Student: A lone tryptophan stands out on this helical site in the nucleotide exchange factor GrpE from Nitrososphaeria. The target sequence is: MTYEDLIHDSITFFENAQKRTMEKIEQTERESTKLQLNKELEAFEHLKGYWNQEKLRLELNKKYSSS

The starting nanobody is: EVQLVESGGGLVQPGGSLRLSCAASGRTDSIEAMGWFRQAPGKGRELVASILSFSDFGYYPDSVEGRFTISRDNAKRMVYLQMNSLRAEDTAVYYCAAYTPDEGGGAYIYWGQGTQVTVSS

A model of the two together, with the target as the first chain:
Amino acid sequence: MTYEDLIHDSITFFENAQKRTMEKIEQTERESTKLQLNKELEAFEHLKGYWNQEKLRLELNKKYSSS
Amino acid sequence: EVQLVESGGGLVQPGGSLRLSCAASGRTDSIEAMGWFRQAPGKGRELVASILSFSDFGYYPDSVEGRFTISRDNAKRMVYLQMNSLRAEDTAVYYCAAYTPDEGGGAYIYWGQGTQVTVSS
């Protein structure tokens, strides 16, 4: 498993967490619970953002190192 | 700045249990999420559990779902990983990680030093 695999797997992990959270939102009627779950979606987007930045950093490093 | 120290690793038989602990210090109020990663010999590091600092619900990959449970105690600045029904393939160095906010819309990650878990007859 490479660092690229870790990046990919971590992005997928937080995408799956967001999917489960969206399913919970669809199943609840209580607005305060929906508000909490939407905050969780935002936090997962943040965490996914870390790994997306790492993905970009590696892509740029490969591009310049090949040159 | 956040410092993380793992403990609780050791040698255990297949089917056994271990509880890992991670003590956080420094600017822990900025931590958005905690997680556990592991790295088996000759393999890459992989994520095995994550929990948001404001939620009691943990998230796991399929390989450990139902066997591992992450939990937090914000007052003590601790995160735990309860590992049950351990298998030889769970043998690895386990690392605690903390995500903190970044102005660019992402997060920074801080790592602990790791604690060894060995599952062997």

Numbering each chain sequentially, with no antibody scheme, how do they meet?

Tutor: Every structure and outcome here is computed, and nothing is measured. That tryptophan, target W51, touches binder F37 and hydrogen-bonds to binder Y99 in CDR3. Target F13 and F14 meet binder L47 and S50. In CDR2, binder L52 lies against target E40, A43 and F44, while in CDR1, binder E32 hydrogen-bonds to target H46.

Student: What happens with E103P, A107V and I109L in CDR3?

Tutor: The design scores above the start and becomes the current lead. Binder A107 only grazes the target, whereas valine rests against target H46 and Y50. Leucine at 109 keeps isoleucine's contact with target Y50 and adds W51. Position 103 has no stable contact either way, and binder E32 loses its packing against target H46. Better coverage of the aromatic rings may explain the gain, but no edit can be credited alone.

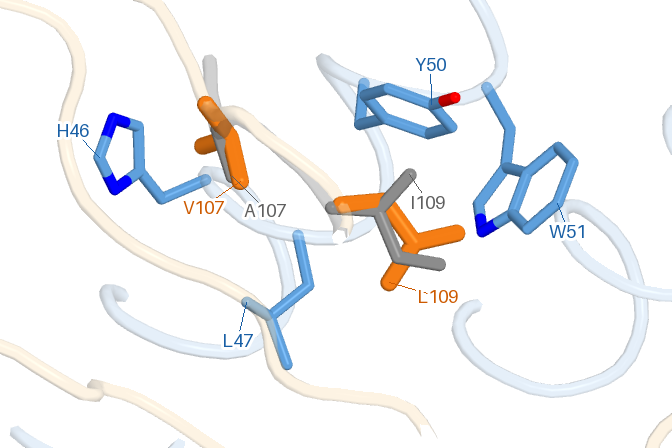
Binder edits A107V and I109L, old side chains gray and new ones orange, with target H46, Y50 and W51 in blue. Throughout, dashed lines are the polar contacts of just the one model drawn; only those that persist from model to model count as bonds in the text.

Student: And L52E in CDR2?

Tutor: It is predicted to diminish binding sharply. Of leucine's packing against target E40, A43 and F44, glutamate keeps only F44, and it puts a negative charge near E40. Binder Y59 also loses a hydrogen bond to target K24. Repulsion probably compounds the loss of a well-fitted nonpolar side chain.

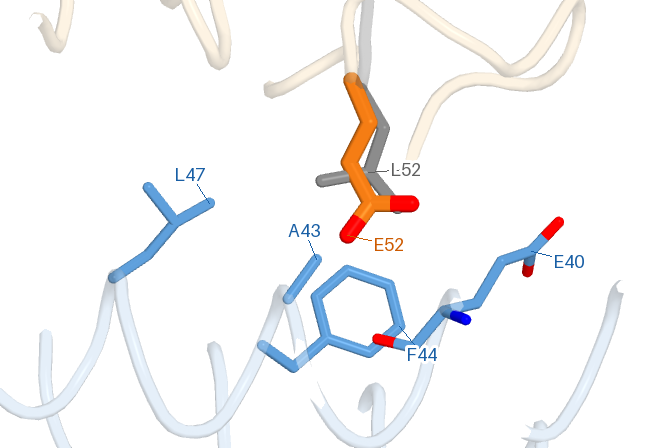
Binder edit L52E beside target E40, A43 and F44.

Student: What about tryptophan there, L52W?

Tutor: That scores far below the current lead. The nanobody cannot be placed reliably on the target, so the new contacts are unknown. The double ring may be too large for the space leucine occupies.

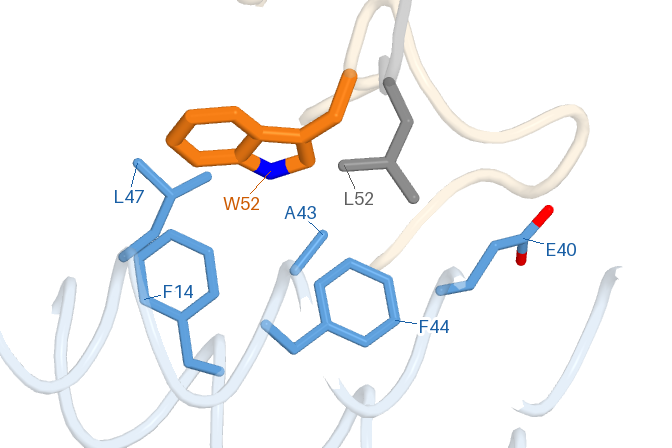
Binder edit L52W with target F14, E40, A43 and F44.

Student: How does L52F fare?

Tutor: It also scores far below the current lead. Phenylalanine keeps leucine's partners and adds target L47. Elsewhere, binder E32 regains packing against target H46, while binder Y59 loses its hydrogen bond to target K24. These contacts hardly explain so large a drop, though they suggest that shape matters beyond being nonpolar.

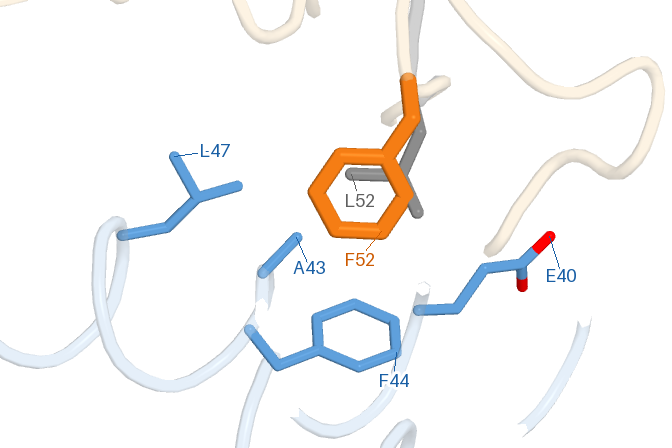
Binder edit L52F among target E40, A43, F44 and L47.

Student: Suppose S50L in CDR2 comes with L109F in CDR3?

Tutor: The pair is predicted to diminish binding. Leucine at 50 retains serine's contacts with target F13 and F14 and reaches F44, and phenylalanine at 109 still meets target Y50 and W51. However, binder Y99 loses target F14. Added bulk might displace it, though either edit could be responsible.

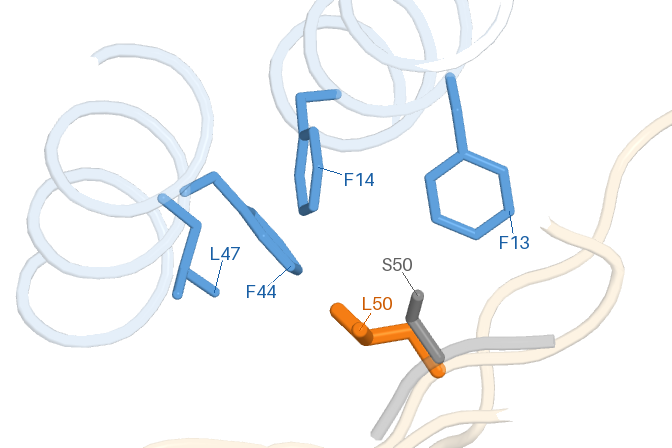
Binder edit S50L near target F13, F14 and F44.

Student: What do L52K and the CDR3 edit G106T do?

Tutor: Together they score far below the current lead. Binder G106 only brushes target H46 beforehand, and no dependable arrangement emerges afterward. Lysine might seem a natural partner for target E40, but its charge could be costly beside the nonpolar A43 and F44. The threonine's share is unknown.

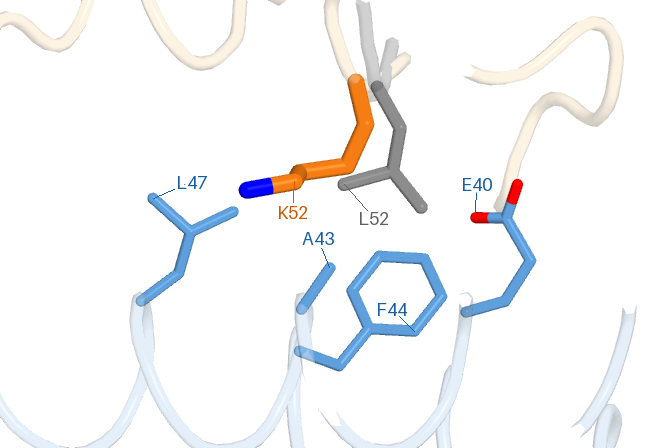
Binder edit L52K alongside target E40, A43 and F44.

Student: And E32L in CDR1?

Tutor: This edit is predicted to boost binding, and it joins the current lead. Glutamate's hydrogen bond to target H46 gives way to leucine's contacts with target A43 and L47. Both are nonpolar, so shielding them from water plausibly outweighs a hydrogen bond for which water competes.

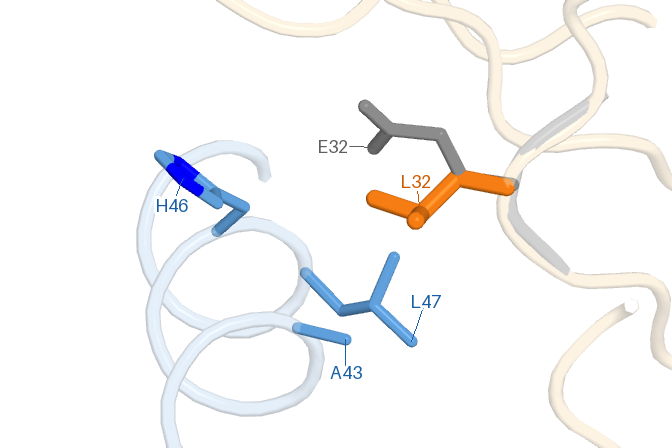
Binder edit E32L with target A43, H46 and L47.

Student: What if Y99F removes the hydroxyl in CDR3?

Tutor: The design scores below the current lead. Phenylalanine still lies against target F14 and L47 and also touches W51, but the hydrogen bond to W51 is gone. Since only the hydroxyl differs, that bond probably contributes.

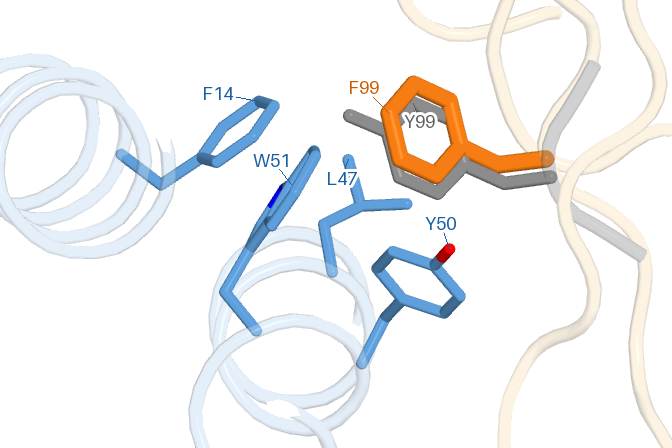
Binder edit Y99F beside target F14, L47 and W51.

Student: How about L32A with L52P?

Tutor: They are predicted to diminish binding greatly, and the modelled complex is too uncertain to interpret. Alanine may fall short of target A43 and L47, which binder L32 reaches. Proline restricts the backbone and could distort CDR2 near target F44. The two effects cannot be separated.

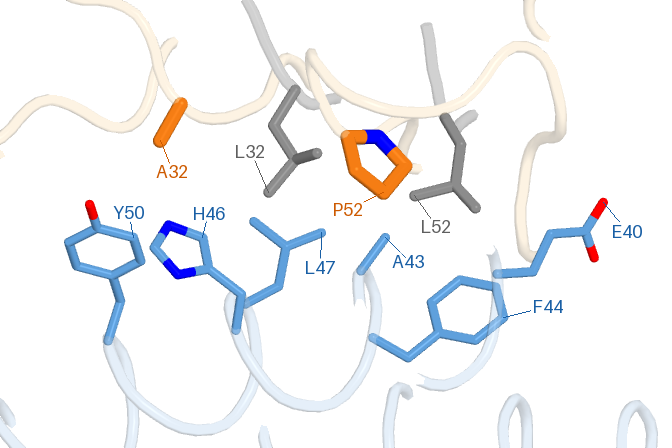
Binder edits L52P and L32A with target E40, A43, F44 and L47.

Student: And L32I with L109V?

Tutor: This design scores below the current lead. Isoleucine at 32 keeps target L47 but loses A43, while valine at 109 keeps target Y50 but loses W51. Both branch closer to the backbone than leucine, and valine is shorter, so either may cover its patch less well.

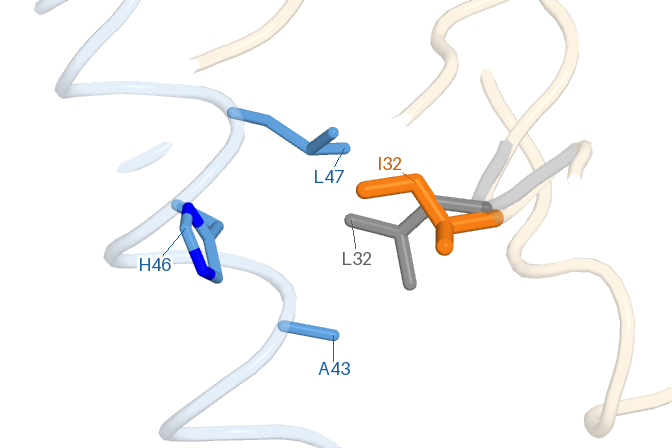
Binder edit L32I near target A43, H46 and L47.

Student: What comes of S50G plus Y99V?

Tutor: The pair scores far below the current lead, with no trustworthy placement on the target. Binder S50 and Y99 both touch target F14 beforehand, so shrinking them could leave a hollow there. Valine also lacks the hydroxyl that bonds to target W51.

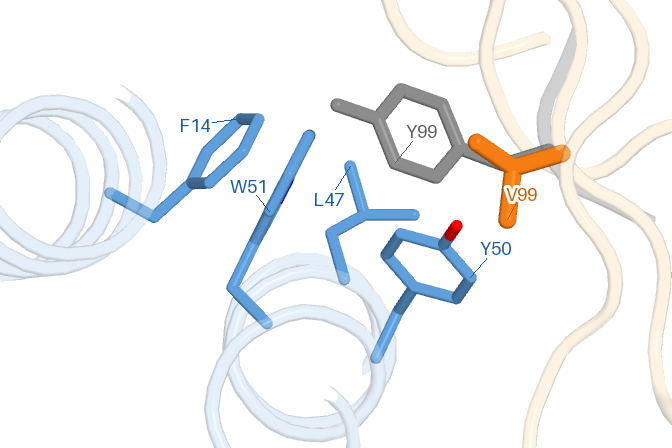
Binder edit Y99V, overlaid on the earlier design's pose, with target F14, L47 and W51.

Student: What about S55A in CDR2 together with L109D?

Tutor: These edits are predicted to diminish binding severely, and the new contacts cannot be established. In the current lead, binder S55 only skims target E40, while binder L109 rests against target Y50 and W51. Putting a charged aspartate against those rings seems the likelier cost, though neither edit appears alone.

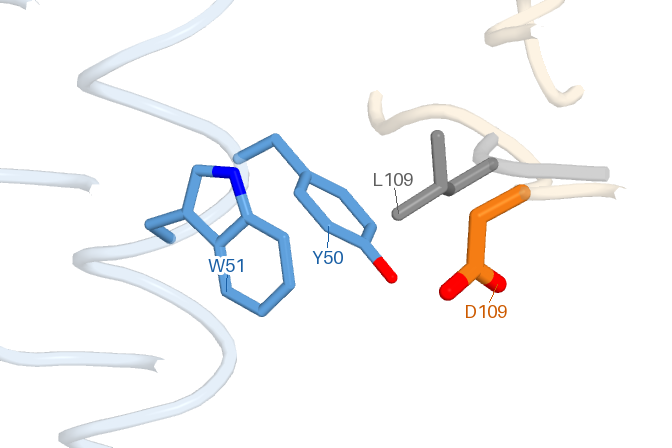
Binder edit L109D beside target Y50 and W51.

Student: And A33L in CDR1 with Y59L in CDR2?

Tutor: That combination scores far below the current lead. Position 33 touches target L47 either way. Leucine at 59 keeps target F13, A17 and F44 but loses R20. Binder S50 also loses target F14, and binder E65 loses its salt bridge to target R20. Enlarging one side chain while shortening another may shift the whole face.

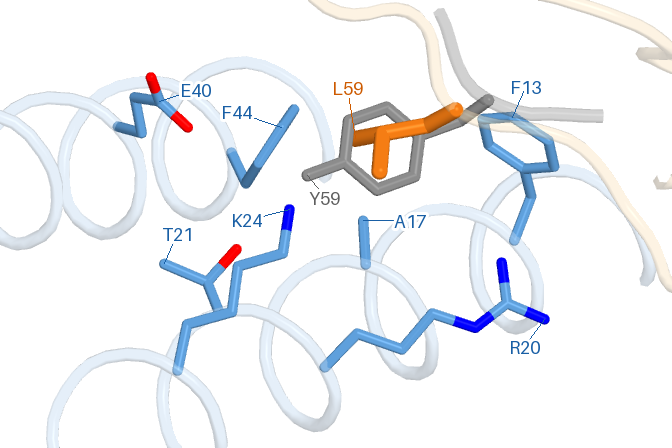
Binder edit Y59L among target F13, A17, R20 and F44.

Student: What does D29S do in CDR1?

Tutor: It scores about level with the current lead and is not kept. Neither aspartate nor serine makes a lasting target contact, which may be why removing the charge matters little.

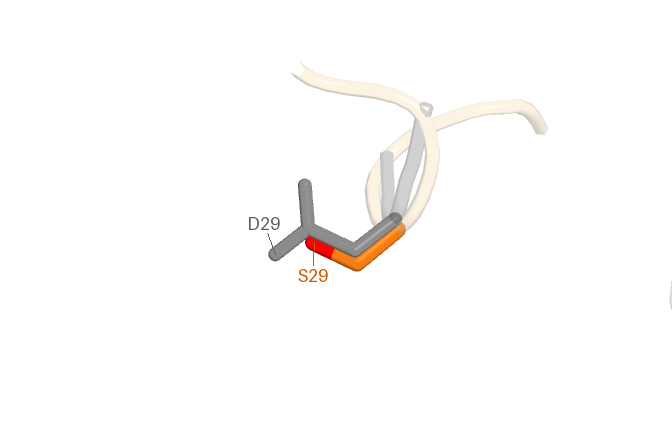
Binder edit D29S, with no target residue near enough to draw.

Student: How do L32P, L52Y and L109V fare together?

Tutor: They score far below the current lead and yield no reliable complex. All replace leucines that touch the target. Proline could bend CDR1, tyrosine could crowd target A43 and F44, and valine could fall short of target W51, but these remain guesses.

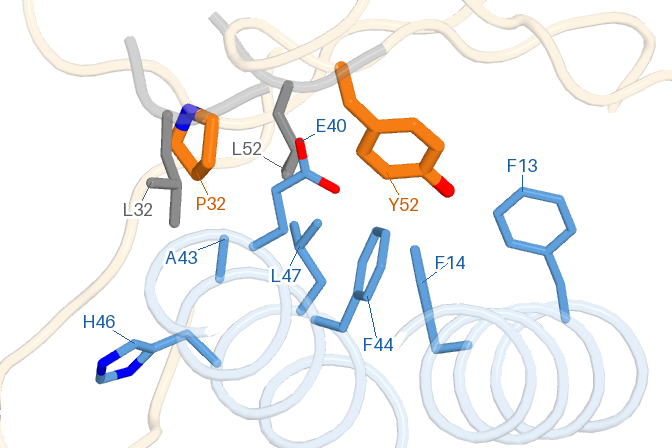
Binder edits L52Y and L32P with target E40, A43, F44 and L47.

Student: And L32Y alone?

Tutor: It is predicted to diminish binding markedly. Tyrosine keeps target L47 but trades A43 for H46. Its long, flat ring probably fits less well beside the small alanine than leucine's branched tip does.

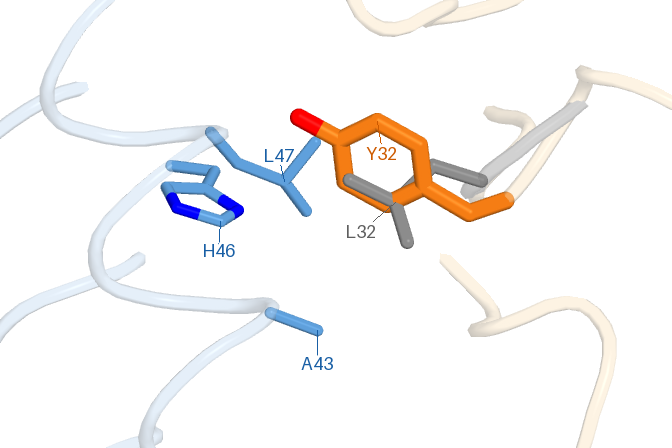
Binder edit L32Y alongside target A43, H46 and L47.

Student: What about F57T in CDR2 with G106R in CDR3?

Tutor: This design scores above the current lead and replaces it. Position 57 only grazes target K24 before and after, and neither glycine nor arginine at 106 holds a target contact. Binder Y99, however, gains packing against target Y50 and W51. The benefit may be indirect, perhaps through loop shape, since the edited residues' own contacts do not explain it.

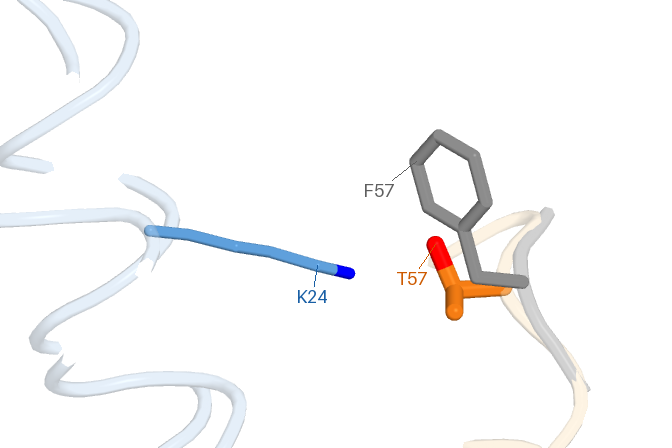
Binder edit F57T near target K24.

Student: And L52M with L109V?

Tutor: The pair is predicted to diminish binding substantially. Methionine keeps target A43 and F44 but exchanges E40 for L47, and valine loses target W51. Binder Y59 gains a hydrogen bond to target E40, but binder F54 loses its backbone bond to target Q36. Binder S50 and Y99 also lose packing against target F14 and W51, respectively. Together, these modest chemical changes seem to unsettle much of the interface.

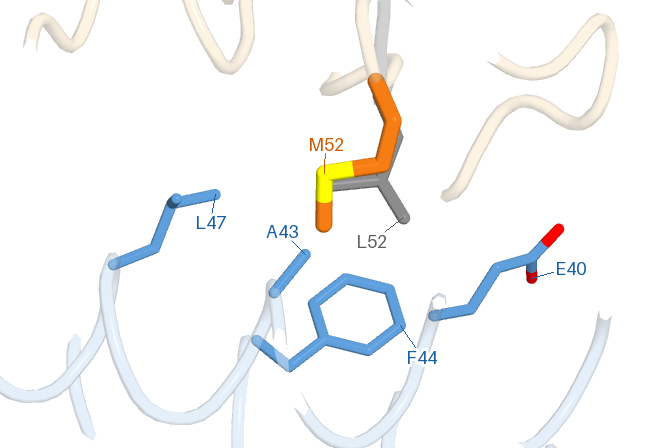
Binder edit L52M among target E40, A43, F44 and L47.

Student: Which design is best overall?

Tutor: The one carrying E32L, F57T, E103P, G106R, A107V and I109L. It scores far above the start, with a confidently predicted interface. Its sequence is: EVQLVESGGGLVQPGGSLRLSCAASGRTDSILAMGWFRQAPGKGRELVASILSFSDTGYYPDSVEGRFTISRDNAKRMVYLQMNSLRAEDTAVYYCAAYTPDPGGRVYLYWGQGTQVTVSS

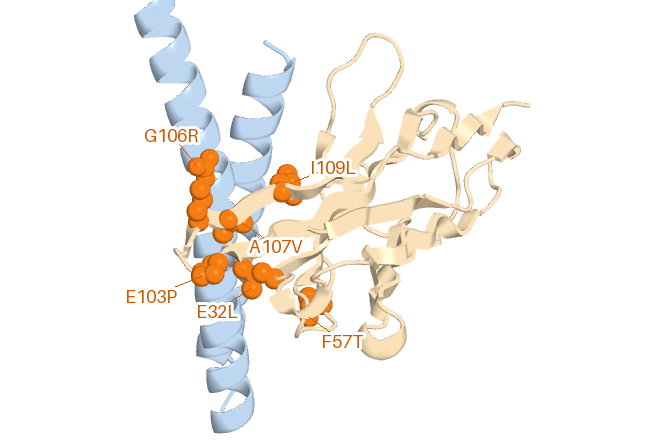
The whole final complex, with the target pale blue, the binder pale orange and side chains that differ from the start as orange spheres.

Student: So what does this target want from a binder?

Tutor: The predictions favor closely fitted nonpolar side chains along its helices. Leucine is preferred at binder 52, against target E40, A43 and F44, and at binder 32, against target A43, H46 and L47. Binder 99 favors tyrosine, whose ring covers target F14 and L47 while its hydroxyl bonds to W51.

With evidence only from combined edits, they also favor binder V107 against target H46 and Y50, binder L109 against target Y50 and W51, and a small S50 and aromatic Y59 on the binder beside target F13. Binder F37, L47 and F54 add contacts but are never varied.

The predictions argue against charge, rings or proline at binder 52, tyrosine at 32, losing the hydroxyl at 99 and, less certainly, short or charged side chains at 109. Shape appears to matter more here than added bulk.